# Side-chain replacements in a nanobody against an archaeal thioredoxin family protein

The target was a thioredoxin family protein from a Thermoplasmatota archaeon, possibly a single domain of it.

Target sequence: MNNTSKDHVSQITDESFRSFIKENNKVIVLCVRHNCPYCNQYLPIVSTIAQEMDDTSFAQINISKNKKTAKNLNIRIVPTLIIFQNGKVKKGIIGMKSKGTTEKEIRLAFANTFW

Starting nanobody, numbered sequentially along the chain: QVQLVETGGGLVQAGGSLRLSCATSGFSIEYSLLGWYRQAPGKERELVASIGAFGSTNYADSVKGRFTISRDNAKNTISLEMNSLKPDDTAVYYCNIKHPVYPGVDNWGQGTQVTVSS

Co-folded model of the target and the binder:
Amino acid sequence: MNNTSKDHVSQITDESFRSFIKENNKVIVLCVRHNCPYCNQYLPIVSTIAQEMDDTSFAQINISKNKKTAKNLNIRIVPTLIIFQNGKVKKGIIGMKSKGTTEKEIRLAFANTFW
Amino acid sequence: QVQLVETGGGLVQAGGSLRLSCATSGFSIEYSLLGWYRQAPGKERELVASIGAFGSTNYADSVKGRFTISRDNAKNTISLEMNSLKPDDTAVYYCNIKHPVYPGVDNWGQGTQVTVSS
């Protein structure tokens, strides 16, 4: 059974990005492109984490197709994972990381209450 | 190339008001964490106020109720409205943008002096 179901990681666009971030407390956005081997390797890892973090909303966005959001996030490198909480950017994780490292960085970012 | 320029500082009597502005360029502030800091002589730089992409704010206890941070993403500007100023608010005020993704890209302006006379 494939544990990388997309049902736990929403696909969002320039039109839905802002409402997704605003309407959810804890948010993880994975920035990707089409034809990106590291993105293809990382998405299953992120999807597994999404299945394990019930209190967090996970999404992915193709920055080649969604250039307004790419510009507004100042994204230049993929895969990049961005952590939001209560509408505030907490941290970015540039490049593919292990499941353990990714999960640890997410949990640390949510625990940190600095601005 | 990110640039930050603070304006609006000056000399004001205690109880007075000032509005600081920070013009930014070279960077979209849409989803950035934005802040104002201050540094008084002989003290370390301290956070005054921060604002998230959707208006969530955080204030130092010493300025709550007196200062208001705001952002205008269309104009790429950050503002700090300062009311009921006290001599203890005297400091150089700096705006700051924390880049959401790329560590080490914290940018500071040159600062603007605020002096509150008793």

All structures and outcomes reported here were computed with a structural model and remain unverified by experiment.

## 1. Val101Tyr

Val101Tyr, in the binder's CDR3, left predicted affinity about the same and was not kept. Valine had rested against target Ile82 and Ile94. Tyrosine preserved these contacts, reached target Gly92 and hydrogen-bonded to the backbone of target Leu73. This largely hydrophobic site apparently accommodated the ring without rewarding it.

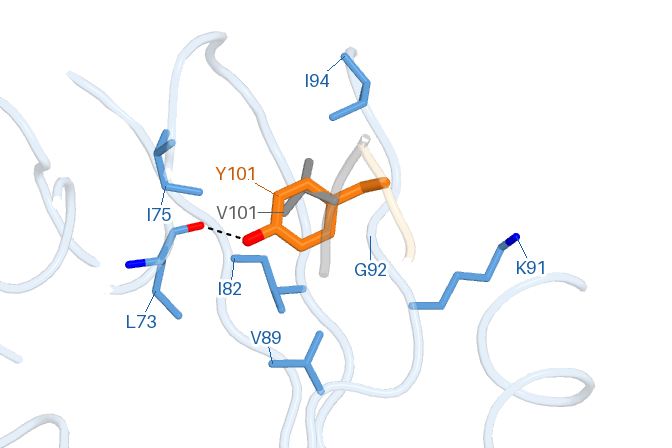
Val101Tyr near target Leu73, Ile82, Gly92 and Ile94, with the old side chain gray, the new one orange and target residues blue. These views use one predicted model apiece and draw its polar contacts as dashes; some don't hold up in repeat predictions, and the text doesn't count them.

## 2. Glu30Arg, Ser56Asp and Val101Ile

Together, Glu30Arg (CDR1), Ser56Asp (CDR2) and Val101Ile ranked worse and were discarded. The model could not place this variant reliably. Binder Glu30 had formed a salt bridge with target Arg18, so arginine may have turned attraction into repulsion, although the three replacements could not be separated.

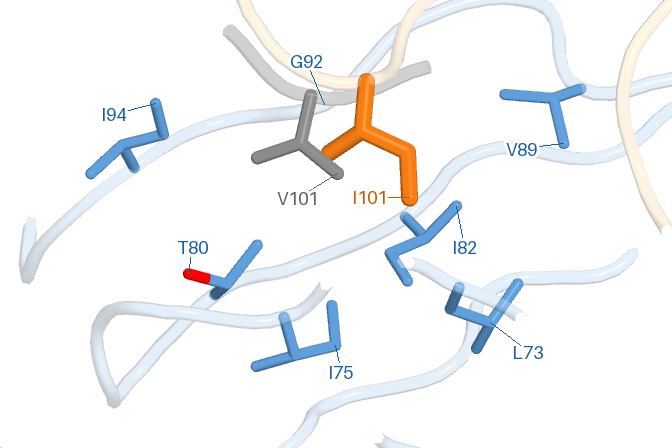
Val101Ile near target Ile82, Val89 and Ile94.

## 3. Tyr31Ser, Asn96Arg and Pro100Tyr

Tyr31Ser (CDR1), with Asn96Arg and Pro100Tyr (CDR3), was predicted to weaken binding greatly and was rejected. No dependable pose emerged. Binder Tyr31 had covered target Phe17, Asn72 and Leu73, a surface too broad for serine. Pro100 had touched target Val89, while Asn96 had no consistent partner. Losing the ring at 31 was one plausible cause.

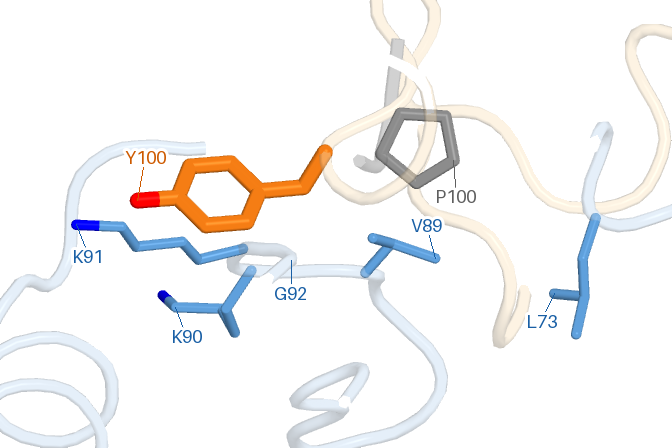
Pro100Tyr laid onto the earlier design's pose, near target Val89, Lys90 and Gly92.

## 4. Tyr31Phe and Ala53Gly

Combining Tyr31Phe with Ala53Gly (CDR2) gave a poorer predicted binder, so the starting sequence remained the working design. Tyr31 lost only its hydroxyl, and Ala53, whose backbone had hydrogen-bonded to target Arg18, lost its methyl group. The resulting pose was too uncertain to show why these small changes hurt.

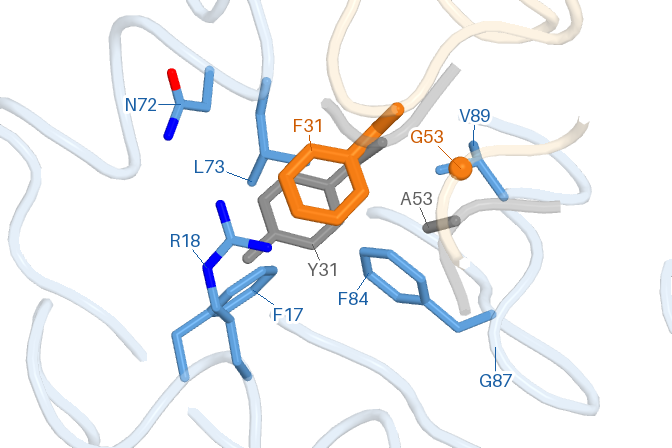
Tyr31Phe and Ala53Gly near target Phe17, Arg18, Leu73 and Gly87.

## 5. Pro100Val

Pro100Val ranked about level with the working design and was not adopted. Proline had contacted target Val89 and shared a backbone hydrogen bond with target Gly92. Valine lost that bond but touched target Lys90, Lys91 and Trp115 as well as Val89. Broader packing may have offset the loss.

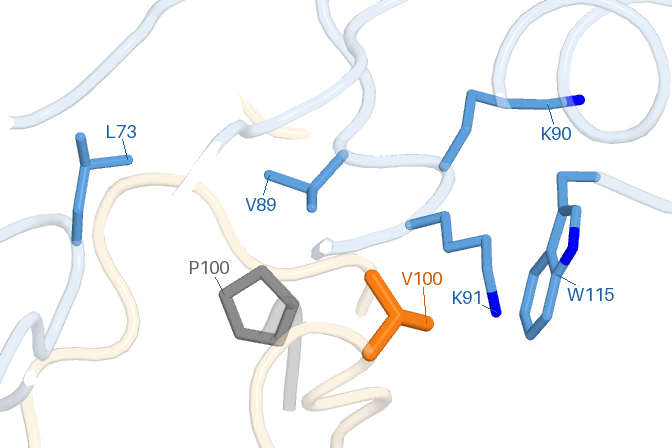
Pro100Val near target Val89, Lys90, Lys91 and Trp115.

## 6. Glu30Asp

Glu30Asp made the nanobody far less likely to bind, by the model, and was dropped. Glutamate had paired with target Arg18 while lying against target Asn72, whereas the aspartate variant had no reliable placement. Aspartate carries the same charge on a chain one methylene shorter, which suggested that reach mattered here.

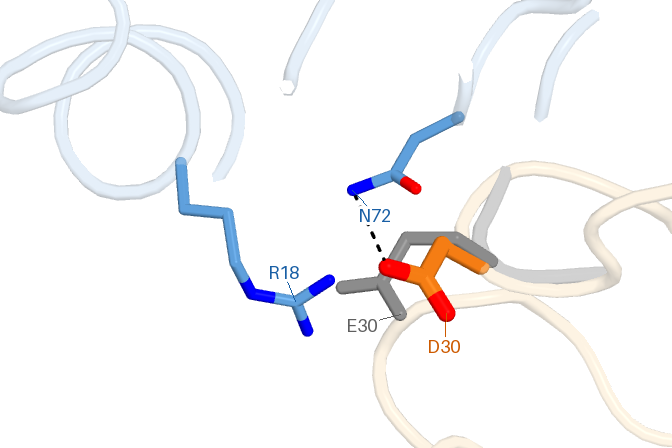
Glu30Asp near target Arg18 and Asn72.

## 7. Leu33Ile, Gly52Tyr and Asn58Lys

Predicted affinity increased with Leu33Ile (CDR1), Gly52Tyr and Asn58Lys (both CDR2), and all three entered the working design. Binder Gly52 had only grazed target Lys88, but tyrosine lay against it, a pairing that suits an aromatic ring and lysine's long aliphatic stem. Position 33 exchanged packing against target Trp115 for a faint contact with target Val89, and Lys58 had no persistent partner. The added ring was the clearest structural gain, though this step did not isolate it.

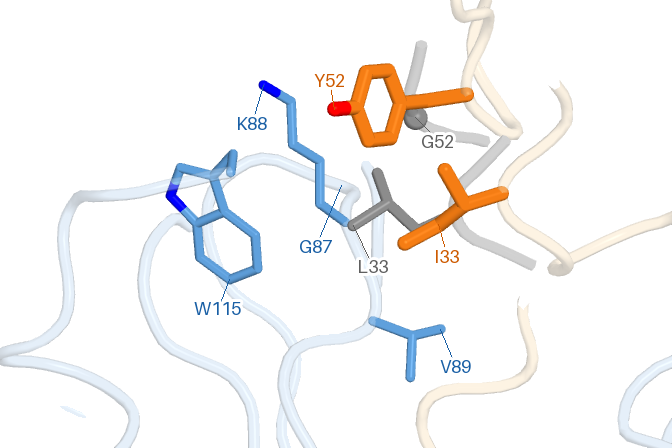
Leu33Ile and Gly52Tyr near target Lys88, Val89 and Trp115.

## 8. Tyr31Phe and His99Ser

Tyr31Phe with His99Ser (CDR3) was predicted to strengthen binding, and both were carried forward. Phenylalanine retained target Phe17, Asn72 and Leu73 and added Phe84, as might be expected if this hydrophobic patch preferred a ring without a hydroxyl. Binder Ser99 gave up histidine's marginal contact with target Asn74, which binder Tyr102 now touched. A hydrogen bond to target Asn72 passed from binder Ser28 to Glu30. Unlike in step 4, Phe31 here had different companions, and the credit could not be divided.

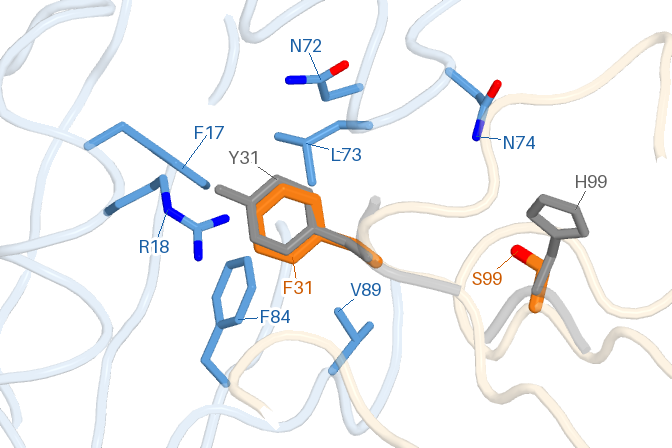
Tyr31Phe and His99Ser near target Phe17, Leu73, Asn74 and Phe84.

## 9. Phe54Tyr

Phe54Tyr, in CDR2, ranked worse and was not retained. Phenylalanine had nestled among target Arg18, Ile21, Lys22 and Gly87. Tyrosine left that site for target Lys88, while binder Tyr52 moved from Lys88 to target Trp115. The original site probably could not accommodate the extra hydroxyl, forcing a less favorable arrangement.

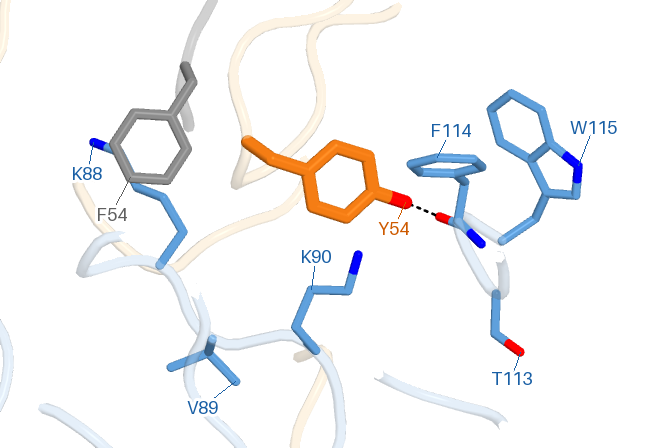
Phe54Tyr near target Lys88 and Trp115, with the old binder laid onto the new pose.

## 10. Tyr52Gly

The reversion Tyr52Gly decreased predicted affinity, and tyrosine stayed. Glycine lost the packing against target Lys88 and only brushed target Trp115. The pose shifted, separating binder Glu30 from target Asn72 and binder Phe54 from target Arg18. This single replacement showed that Tyr52 contributed in the model, perhaps by bracing the nanobody's orientation.

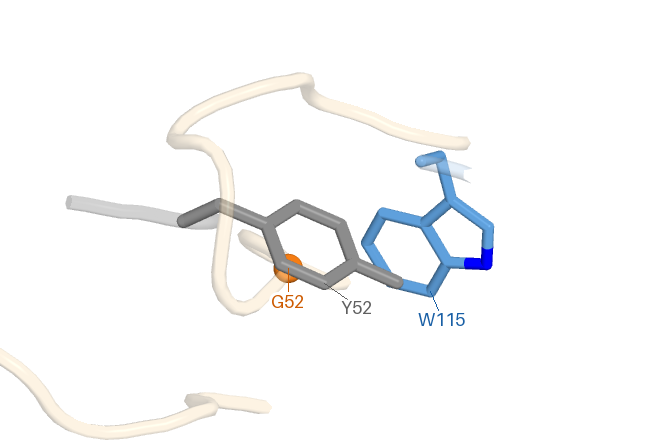
Tyr52Gly near target Trp115, with the old binder laid onto the new pose.

## 11. Phe31Tyr and Tyr52Gly

Reverting both Phe31Tyr and Tyr52Gly produced a much poorer predicted binder, which was set aside. Position 31 traded target Phe84 for Val89, position 52 lost target Lys88, and binder Tyr102 lost its contacts with target Asn74. The decline exceeded that from Tyr52Gly alone, suggesting that phenylalanine suited position 31 better than tyrosine in this background.

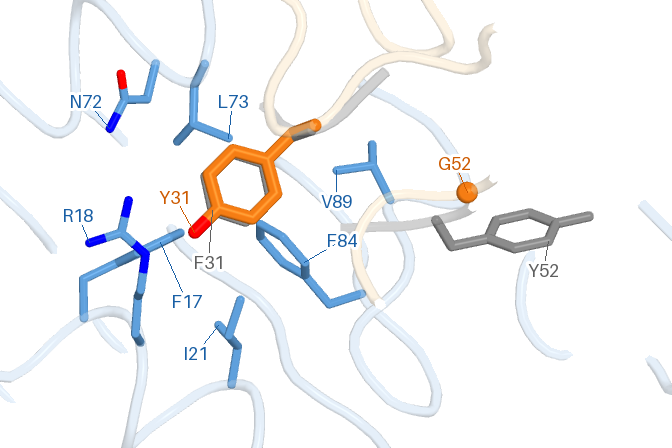
Phe31Tyr and Tyr52Gly, with target Phe17, Leu73, Phe84 and Val89.

## 12. Ser28Met and Glu30Gln

The CDR1 pair Ser28Met and Glu30Gln ranked far worse and was rejected, with no trustworthy pose obtained. Binder Ser28 had sat against target Asn72, its backbone bonded to target Asn74, and methionine may have been too bulky there. Glutamine kept the length of Glu30 but lacked the charge for a salt bridge with target Arg18. Either change could have been responsible.

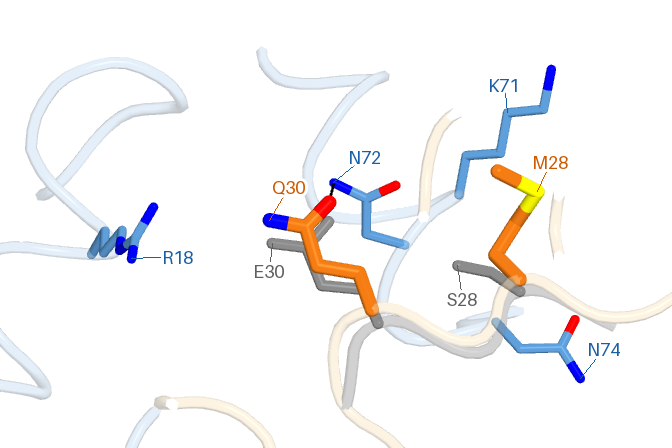
Ser28Met and Glu30Gln near target Arg18, Asn72 and Asn74.

## 13. Ala53Gly

Ala53Gly alone made binding more likely, by the model, and joined the working design. Neither residue made more than light contact with the target, but the surroundings changed. Binder Tyr52 gained a hydrogen bond to the backbone of target Val89, Ser50 met target Trp115, and Phe31 reached target Ile21, while some packing by binder Glu30, Phe54 and Pro100 was lost. Glycine's small size and flexibility may have let CDR2 settle more favorably. The contrast with step 4, which lacked Tyr52, suggested a dependence on context.

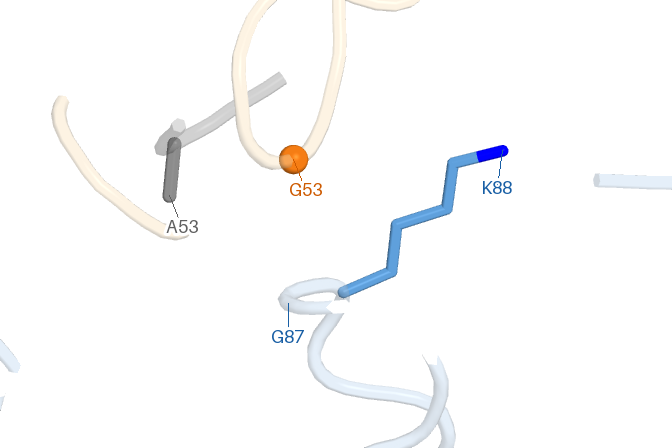
Ala53Gly near target Gly87 and Lys88.

## 14. Lys58Ile

Lys58Ile had essentially no effect on predicted binding and was not taken up. By now, binder Lys58 lay along target Trp115 and donated a hydrogen bond to the backbone of target Phe114. Isoleucine kept only the tryptophan contact, so the bond appeared dispensable with this side chain.

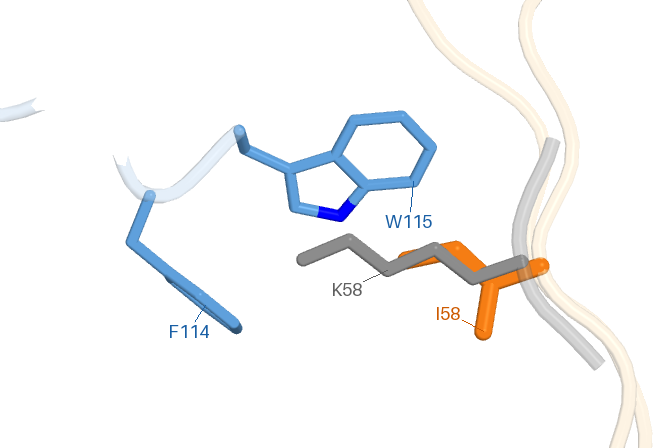
Lys58Ile near target Phe114 and Trp115.

## 15. Phe31Leu

Predicted affinity decreased sharply with Phe31Leu, and phenylalanine was retained. The ring had spanned target Phe17, Ile21, Asn72, Leu73, Phe84 and Val89, of which leucine reached only Phe17 and Leu73. Binder Ser28 also lost its hydrogen bond to the backbone of target Asn72. Hydrophobicity alone seemed insufficient without a broad, flat ring to fill the site.

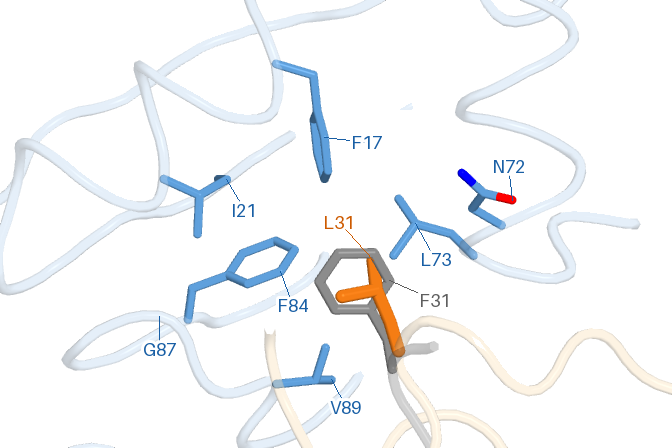
Phe31Leu among target Phe17, Ile21, Leu73, Phe84 and Val89.

## 16. Phe27His and Gly53Tyr

Phe27His (CDR1) with Gly53Tyr was predicted to weaken binding substantially, and neither was kept. Both added contacts: His27 hydrogen-bonded to target Asn74, and Tyr53 bonded to the backbone of target Gly87 while lying against Gly87, Lys88 and Val89. However, the Ser50 and Tyr52 contacts gained in step 13 disappeared, as did the bond from binder Ser28 to target Asn72. Bulk at 53 may have displaced better interactions, though His27 could also have contributed.

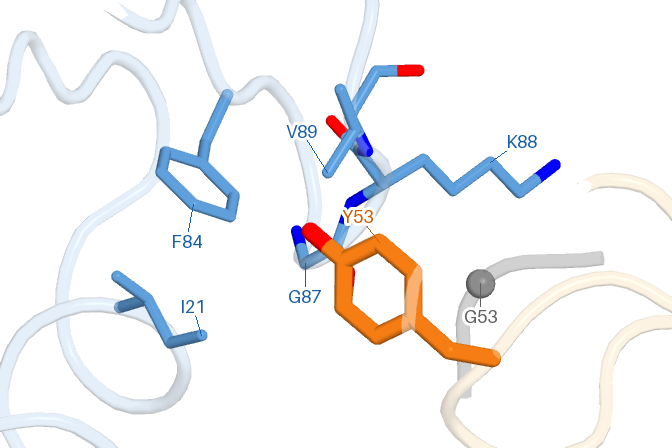
Gly53Tyr near target Gly87, Lys88 and Val89.

## 17. Val101Ile and Val105Ile

The CDR3 replacements Val101Ile and Val105Ile yielded a better predicted binder and were both adopted. Ile101 kept valine's contacts with target Ile82 and Gly92 and extended to Val89, so its extra carbon plausibly filled hydrophobic space. Ile105 just reached target Arg76, where valine had made no lasting contact. Their separate contributions remained unknown.

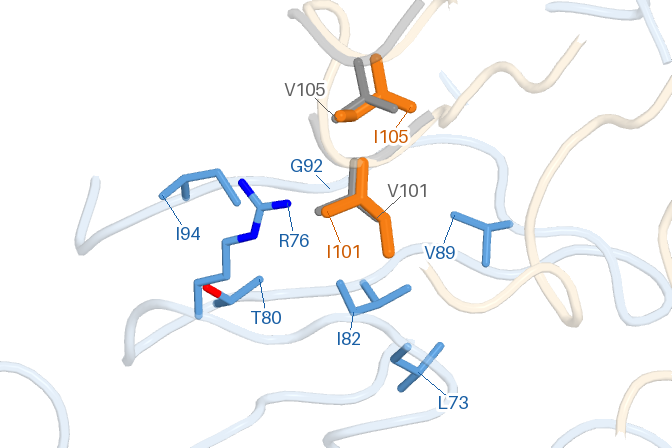
Val101Ile and Val105Ile near target Arg76, Ile82, Val89 and Gly92.

## 18. Lys58Leu

Lys58Leu ranked worse, leaving the working design unchanged. Leucine stayed against target Trp115 but lost the hydrogen bond to the backbone of target Phe114. Isoleucine had done the same without penalty, so the contacts did not explain the difference.

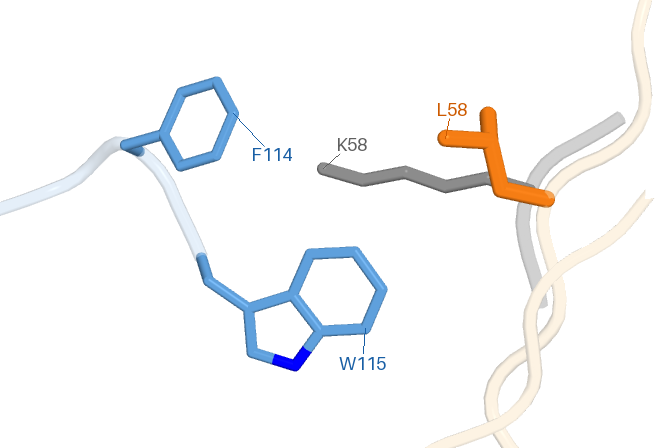
Lys58Leu near target Phe114 and Trp115.

## Final design and the target's preferences

The design from step 17 was the best overall, ranking far better than the start with a confidently modelled interface. It carried Tyr31Phe, Leu33Ile, Gly52Tyr, Ala53Gly, Asn58Lys, His99Ser, Val101Ile and Val105Ile.

Final sequence: QVQLVETGGGLVQAGGSLRLSCATSGFSIEFSILGWYRQAPGKERELVASIYGFGSTKYADSVKGRFTISRDNAKNTISLEMNSLKPDDTAVYYCNIKSPIYPGIDNWGQGTQVTVSS

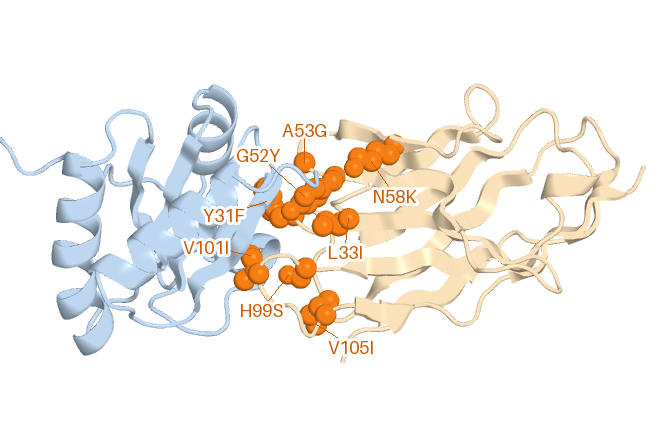
The final complex, with the target pale blue, the binder pale orange and side chains differing from the start as orange spheres.

In CDR1, the predictions favored phenylalanine at binder position 31, filling the hydrophobic patch around target Phe17, Ile21, Leu73 and Phe84. They also favored glutamate at 30, with the length and charge to pair with target Arg18, beside Ser28 at target Asn72.

In CDR2, they favored tyrosine at 52 against target Lys88 and Trp115, glycine at 53 in that context, and phenylalanine at 54 against target Ile21 and Lys22. Lysine and isoleucine served about equally at 58.

In CDR3, the best design placed Pro100 and Ile101 against the target strands bearing Ile82, Val89 and Gly92, although valine was tolerated at 100. Binder Tyr102, never varied, bonded to the backbone of target Asn74 and Arg76.

The predictions argued against aspartate at 30, leucine at 31, glycine at 52, tyrosine at 54 and leucine at 58. With less certainty, they also disfavored removing the negative charge at 30 or adding bulk at 53, where new contacts came at the expense of established ones.